# Tuning a nanobody against a phosphopantetheine-binding protein

The starting design is a nanobody (VHH) set against a largely helical face of a phosphopantetheine-binding protein from Xanthomonadaceae. All structures and outcomes here come from computational prediction, and real binding may differ.

Target: MSEDIGTIINSFIANYAGVPAESLADPDVRLDSLNIDSLGVVELLFDIEEKYAVHIDDPLQLKDLTLQELHAMVAELIERKAAEIPPAETIASAVSAGTAPAQV

Starting nanobody: QVKLEESGGGLVQAGGSLRLSCAASGRTFSISLMGWFRQTPGKERELVAAIKISTGNTHYADSVKGRFTISRDNAKSTVYLQMNSLKPEDTAVYYCAALDRETYEKYWGPGTQVTVSS

Structure prediction before any mutation:
Amino acid sequence: MSEDIGTIINSFIANYAGVPAESLADPDVRLDSLNIDSLGVVELLFDIEEKYAVHIDDPLQLKDLTLQELHAMVAELIERKAAEIPPAETIASAVSAGTAPAQV
Amino acid sequence: QVKLEESGGGLVQAGGSLRLSCAASGRTFSISLMGWFRQTPGKERELVAAIKISTGNTHYADSVKGRFTISRDNAKSTVYLQMNSLKPEDTAVYYCAALDRETYEKYWGPGTQVTVSS
Repeated sequence: MSEDIGTIINSFIANYAGVPAESLADPDVRLDSLNIDSLGVVELLFDIEEKYAVHIDDPLQLKDLTLQELHAMVAELIERKAAEIPPAETIASAVSAGTAPAQV
Repeated sequence: QVKLEESGGGLVQAGGSLRLSCAASGRTFSISLMGWFRQTPGKERELVAAIKISTGNTHYADSVKGRFTISRDNAKSTVYLQMNSLKPEDTAVYYCAALDRETYEKYWGPGTQVTVSS
């Protein structure tokens, strides 16, 4: 992640709620206090899923969250996804580390 | 402009099936999302299922997971909701919805009644 997850998610929210990003600076703001309807919440969910390759089970639960809670949930989903996939690089590193030293 | 038209609603016995269709017409090339919402009297409109047009990725409300399937036509102008194992609690007006990714305009169909008798 080269850019702050919260900044990226807030840019999506600003677009769908029709508000300036500055109004989203308070992490305790709730999504249900913004002018974003249920269709906008679903699109927000899809944008997050596409950006981070994660899955969110219930789009309507997003409306009950504060901005900080939403950012934390997405960060956790990203971490959990990374832990679920053994990377080929990890397997290749383990193989390289377990290879007997080249003794001729 | 985009016009949405639902069809396939009606009366069905509990345990039965219905297939809803939503045909989109007009300027549809920038529609990024289509979905189904439902509303019962005295309650807020709730998400049932949605599909991202570009990817085919789907979402479902917990109350319909495993029973309902959203899908789209290869032409991308029509979405379907296959509703299986219907319950009286599924009785509602079902609305098709679409979102334009360029304008952020939201479109709603007029709704179709689904009634599930016990």

Numbering runs sequentially along each chain, without an antibody numbering scheme. The binder's Leu33 in CDR1 lies against a patch formed by target Leu39, Val42, Glu43 and Phe46, with framework residues Phe37 and Leu47 alongside. In CDR2, Lys52 pairs with target Glu43, Asp47 and Glu50. In CDR3, Tyr104 meets target Asn15 and Tyr16, and Lys106 pairs with target Asp37.

Every edit is to the binder. Each variant is made from, and compared with, the best design so far, called the parent sequence.

## 1. His59 to Val

Imagine changing only His59 to Val in CDR2. How would affinity compare?

Prediction: It stays about the same, and the parent sequence is kept. Histidine touches target Leu45 and Phe46 and hydrogen-bonds to Glu49, whereas valine meets Phe46 and Pro59. Nonpolar contact may offset the lost bond.

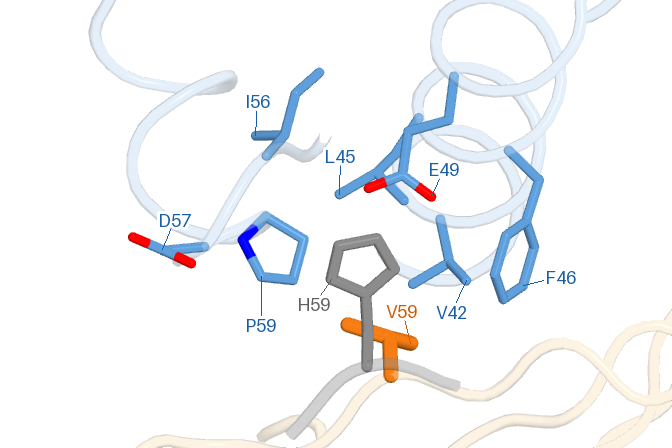
His59 to Val near target Phe46, Glu49 and Pro59, with the old side chain gray, the new one orange and target residues blue. Here and below, any dashes link polar atoms that lie close in one sampled model; the text goes by what most predictions agree on, which may be fewer bonds.

## 2. Leu33 to Arg, Thr55 to Ile

Is pairing Leu33 to Arg in CDR1 with Thr55 to Ile in CDR2 neutral for binding?

Prediction: No, it is detrimental. The variant cannot be placed reliably, so its contacts are unknown. Arginine may suit leucine's mostly nonpolar pocket poorly, while Thr55 only grazes target Glu50, but the edits are not separated.

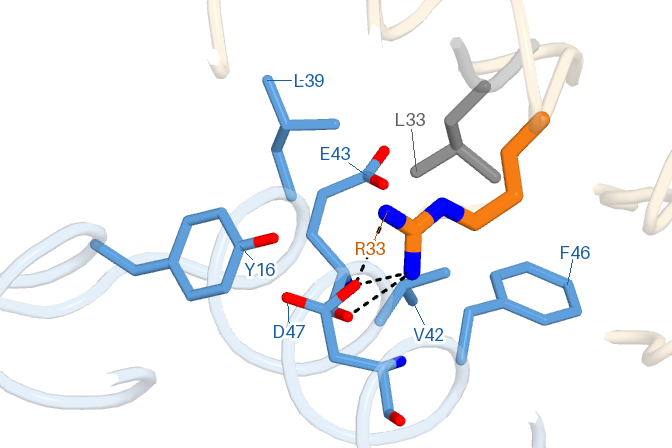
Leu33 to Arg near target Leu39, Val42, Glu43 and Phe46.

## 3. Leu33 to Ala, Lys106 to Asn

Is a variant with Leu33 to Ala in CDR1 and Lys106 to Asn in CDR3 worth pursuing?

Prediction: Not for binding, which is roughly unchanged. Alanine keeps only target Phe46 from leucine's patch, and asparagine still touches target Leu39 but loses the Asp37 salt bridge. The contacts do not explain why these losses are tolerated.

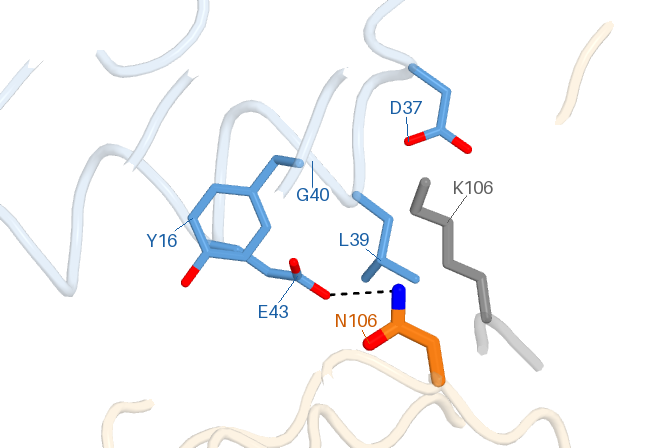
Lys106 to Asn near target Asp37 and Leu39.

## 4. Lys52 to Arg

Suppose the only edit is Lys52 to Arg in CDR2. What happens to affinity?

Prediction: It rises, and this variant becomes the parent sequence. Both side chains lie against target Phe46 and form salt bridges with Glu43, Asp47 and Glu50. With the partners unchanged, the gain may come from arginine's broad guanidinium group engaging clustered carboxylates more effectively.

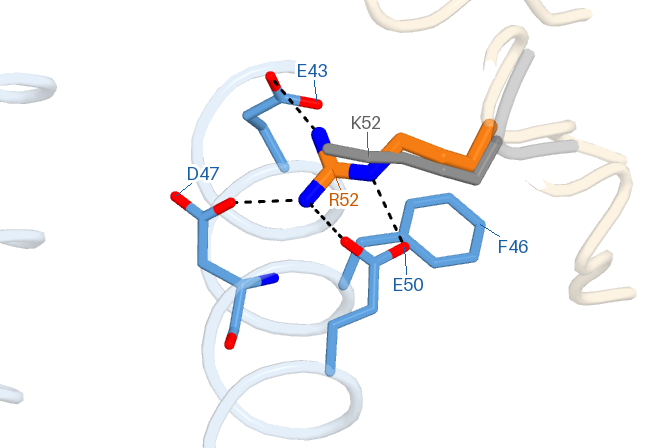
Lys52 to Arg near target Glu43, Phe46, Asp47 and Glu50.

## 5. Leu33 to Ile, His59 to Val, Lys106 to Tyr

Are Leu33 to Ile, His59 to Val and Lys106 to Tyr, one edit in each CDR, neutral together?

Prediction: No, they are beneficial, and all three carry forward. Isoleucine keeps leucine's partners. Valine gives up hydrogen bonds to target Glu49 and the Ile56 backbone but adds contact with Val42. Tyrosine trades the salt bridge for packing against target Asp37, Leu39 and Gly40. A closer nonpolar fit is plausible, though no single edit can claim the gain.

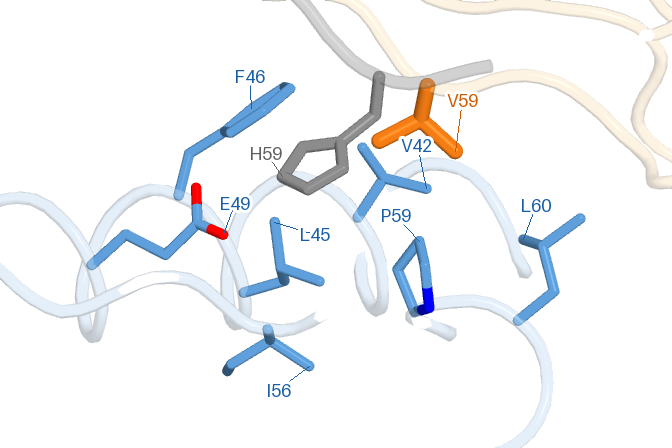
His59 to Val near target Val42, Phe46, Glu49 and Pro59.

## 6. Ser32 to Asn, Gly35 to Leu, Leu99 to Val

Is it worth combining Ser32 to Asn and Gly35 to Leu in CDR1 with Leu99 to Val in CDR3?

Prediction: No, it binds far worse and has no dependable placement. In the parent sequence, Ser32 hydrogen-bonds to target Glu43, and Leu99 touches target Tyr16 and Glu43. Gly35 skims target Leu39, so a leucine there might crowd the interface.

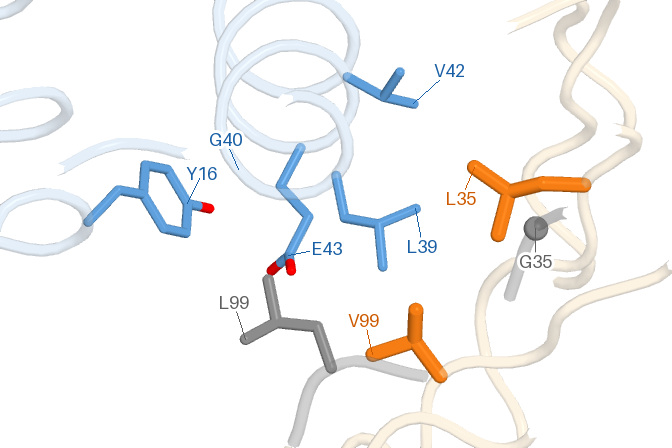
Leu99 to Val and Gly35 to Leu near target Tyr16, Leu39 and Glu43.

## 7. Ser32 to His

If Ser32 to His in CDR1 is the sole edit, how does affinity compare?

Prediction: It is lower. Serine's hydrogen bond to target Glu43 gives way to a glancing contact. The small hydroxyl probably reaches the carboxylate at an angle the bulkier ring cannot match.

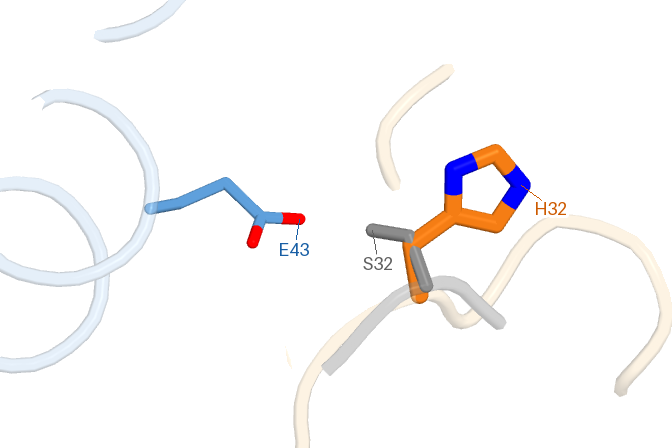
Ser32 to His beside target Glu43.

## 8. Val59 to Ser, Ala97 to Ile, Arg101 to Phe

Is binding indifferent to Val59 to Ser in CDR2 plus Ala97 to Ile and Arg101 to Phe in CDR3?

Prediction: No, it suffers greatly, and the binder's position becomes uncertain. Phenylalanine cannot form Arg101's salt bridges with target Glu43 and Asp47. Serine offers less nonpolar surface to target Val42, Phe46 and Pro59, and isoleucine adds bulk near Leu39. Any of these could contribute.

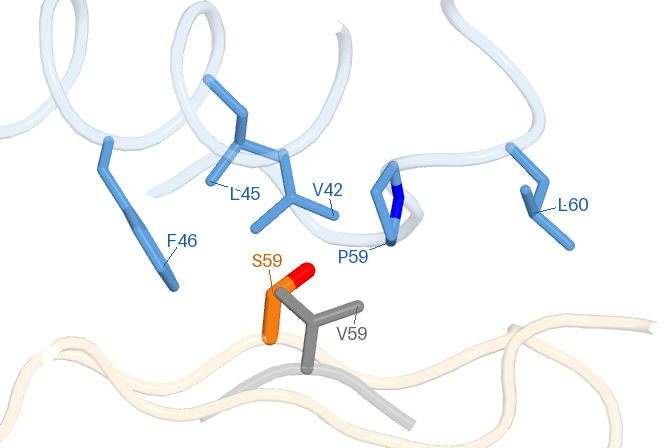
Val59 to Ser near target Val42, Phe46 and Pro59.

## 9. Arg52 to Met, Thr58 to Tyr

Does a CDR2 variant with Arg52 to Met and Thr58 to Tyr merit pursuing?

Prediction: No, binding is much weaker. Methionine touches target Glu43 and Phe46 but forms none of arginine's salt bridges. Position 58 only brushes target Phe46 with either side chain, making the lost charge the likelier cause.

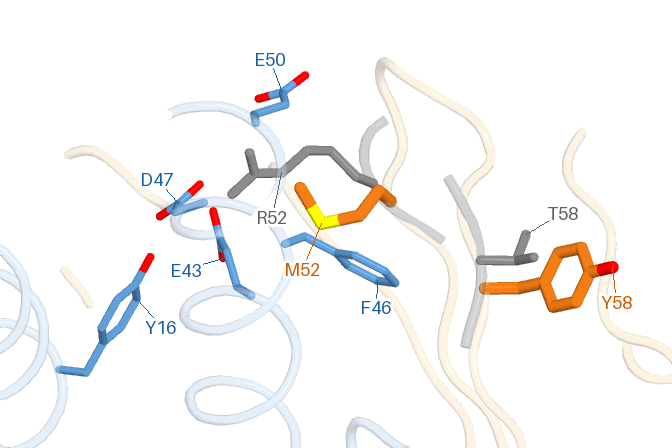
Arg52 to Met and Thr58 to Tyr near target Glu43, Phe46, Asp47 and Glu50.

## 10. Ser32 to His, Arg52 to Tyr, Asn57 to His

Picture Ser32 to His in CDR1 with Arg52 to Tyr and Asn57 to His in CDR2. Where does affinity land?

Prediction: Far lower, with no trustworthy bound arrangement. His32 is already unfavorable alone, and tyrosine removes the positive charge facing the target's acidic cluster. The effect of replacing Asn57, which rests against target Phe46, cannot be separated out.

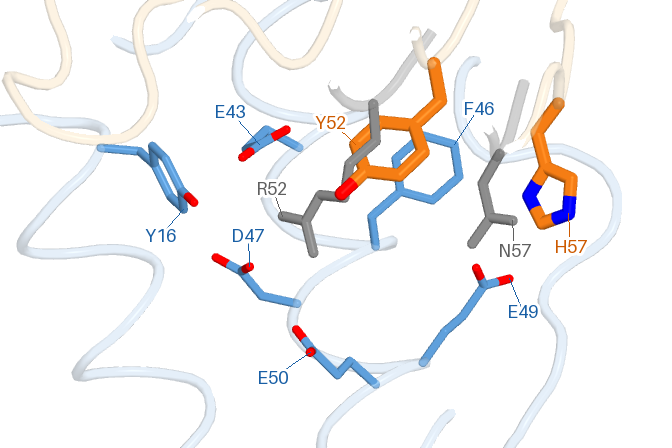
Arg52 to Tyr and Asn57 to His near target Glu43, Phe46, Asp47 and Glu50.

## 11. Met34 to Glu, Asn57 to Arg

Is Met34 to Glu in CDR1 with Asn57 to Arg in CDR2 a neutral change?

Prediction: No, it improves binding, and both edits join the parent sequence. Arginine keeps the contact with target Phe46, adding a salt bridge to Glu49 and a hydrogen bond to the Ile56 backbone. The binder's Lys65 also pairs with target Asp58. Position 34 hardly reaches target Leu39 either way, so arginine seems the likelier contributor.

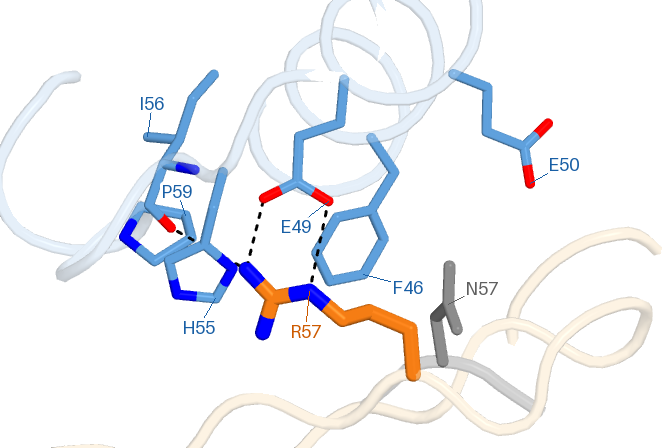
Asn57 to Arg near target Phe46, Glu49 and Ile56.

## 12. Ile33 to Leu, Val59 to Ile, Tyr104 to Phe

Is a variant with Ile33 to Leu, Val59 to Ile and Tyr104 to Phe, one edit per CDR, worth following up?

Prediction: No, it binds far worse. Positions 33 and 104 keep their partners, while position 59 loses target Leu60. The binder's Leu47 loses target Ser38 and Leu39, and its Lys65 salt bridge disappears, though CDR3 gains contacts. These shifts do not readily explain so large a drop.

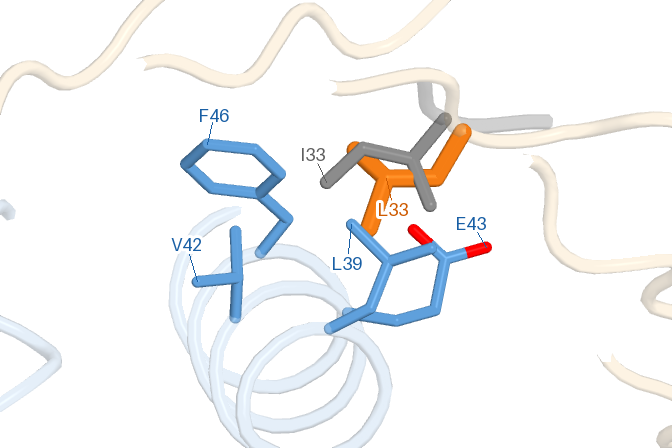
Ile33 to Leu near target Leu39, Val42, Glu43 and Phe46.

## 13. Arg57 to Gly, Ala98 to Leu, Leu99 to Asn

How would affinity respond to Arg57 to Gly in CDR2 with Ala98 to Leu and Leu99 to Asn in CDR3?

Prediction: It falls sharply. Glycine loses the bonds to target Glu49 and Ile56. Asparagine hydrogen-bonds to target Glu43 but leaves Tyr16, and position 98 remains marginal. One new bond apparently cannot repay the combined losses.

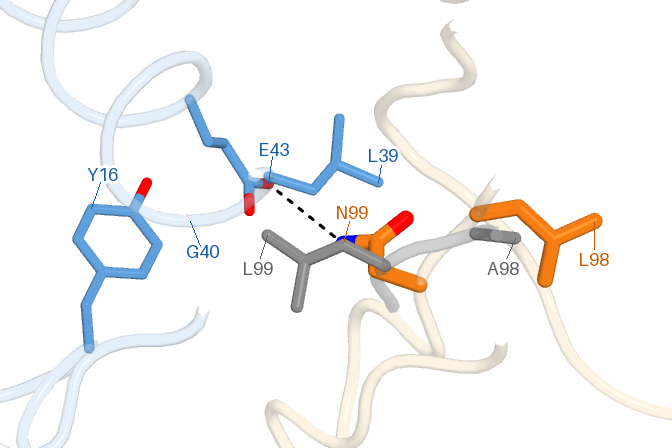
Leu99 to Asn and Ala98 to Leu near target Tyr16, Leu39 and Glu43.

## 14. Ser32 to Glu, Arg52 to Gly, Ser54 to Phe

Is Ser32 to Glu in CDR1, with Arg52 to Gly and Ser54 to Phe in CDR2, neutral overall?

Prediction: No, it is strongly detrimental. Glutamate replaces a hydrogen bond with a like charge beside target Glu43, glycine removes position 52's salt bridges, and phenylalanine finds no stable partner. The first two edits probably both work against this acidic surface.

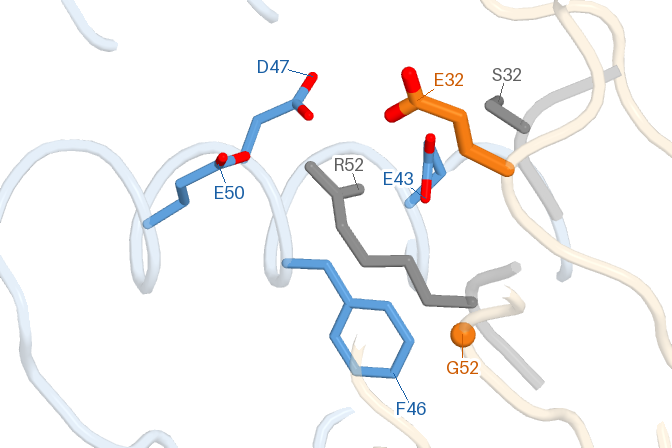
Arg52 to Gly and Ser32 to Glu near target Glu43, Asp47 and Glu50.

## 15. Gly35 to Tyr, Thr55 to Gly, Thr58 to Leu

Is Gly35 to Tyr in CDR1, with Thr55 to Gly and Thr58 to Leu in CDR2, worth pursuing?

Prediction: No, binding is far weaker. Tyrosine reaches target Leu39 and Val42 and hydrogen-bonds to Glu43, but the binder's Ile33 and Ser32 lose those same contacts. Neither new CDR2 residue holds a contact. The large ring may displace its neighbors, although it is not tested alone.

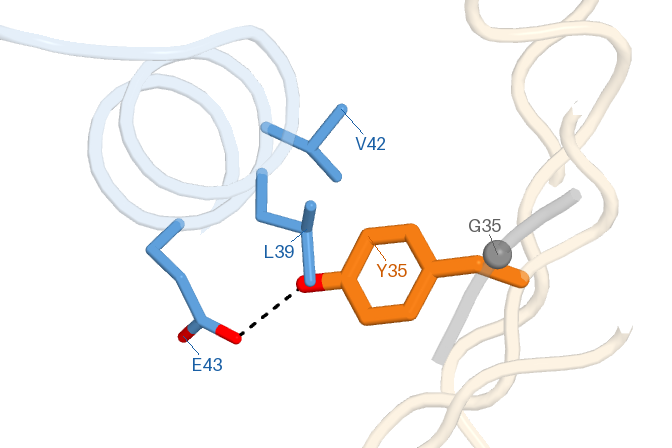
Gly35 to Tyr near target Leu39, Val42 and Glu43.

## 16. Arg57 to Leu

Imagine only Arg57 to Leu in CDR2. How would affinity compare?

Prediction: It is lower. Leucine still meets target Phe46 but cannot bond to Glu49 or the Ile56 backbone, and the binder's Lys65 loses target Asp58. This suggests that arginine's charged tip contributes beyond its packing.

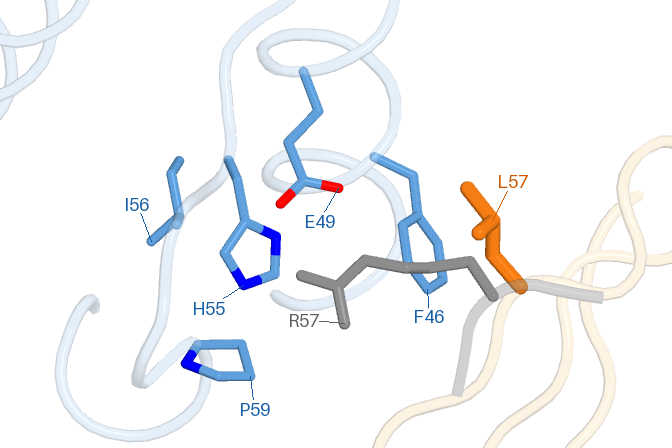
Arg57 to Leu near target Phe46, Glu49 and Ile56.

## What this target wants from a binder

The best design is variant 11, which carries Leu33 to Ile, Met34 to Glu, Lys52 to Arg, Asn57 to Arg, His59 to Val and Lys106 to Tyr. It is predicted to bind far better than the start, with a confidently modelled interface.

Final nanobody: QVKLEESGGGLVQAGGSLRLSCAASGRTFSISIEGWFRQTPGKERELVAAIRISTGRTVYADSVKGRFTISRDNAKSTVYLQMNSLKPEDTAVYYCAALDRETYEYYWGPGTQVTVSS

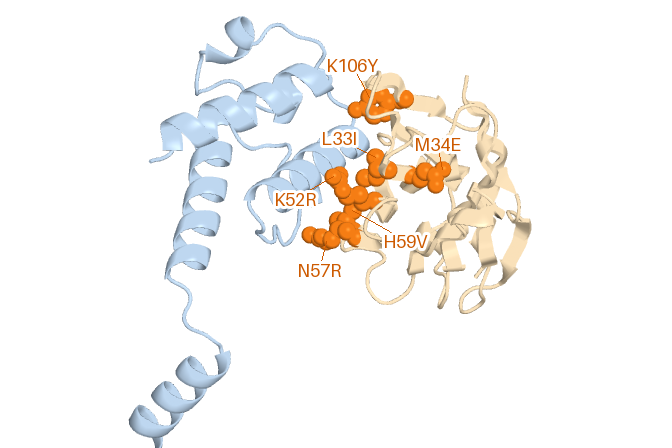
The final complex, with the target pale blue, the binder pale orange and side chains that differ from the start as orange spheres.

The predictions favor positive charge along the target's acidic helix. Single edits support arginine at binder position 52, facing target Glu43, Asp47 and Glu50, and at position 57, facing target Glu49. They also favor the small hydrogen-bonding Ser32 over histidine.

Over target Leu39, Val42, Phe46 and Pro59, the preferred design places the compact nonpolar Ile33 and Val59. Its Leu99 and Tyr104 cover target Tyr16, Arg101 pairs with target Asp47, and Tyr106 lies against target Asp37 and Gly40. Support for these choices comes from combined edits and is less certain.

The predictions argue against removing either CDR2 arginine and, more tentatively, against bulk at binder position 35, charge at 33 or an acid at 32. Even conservative swaps can together carry a large predicted cost.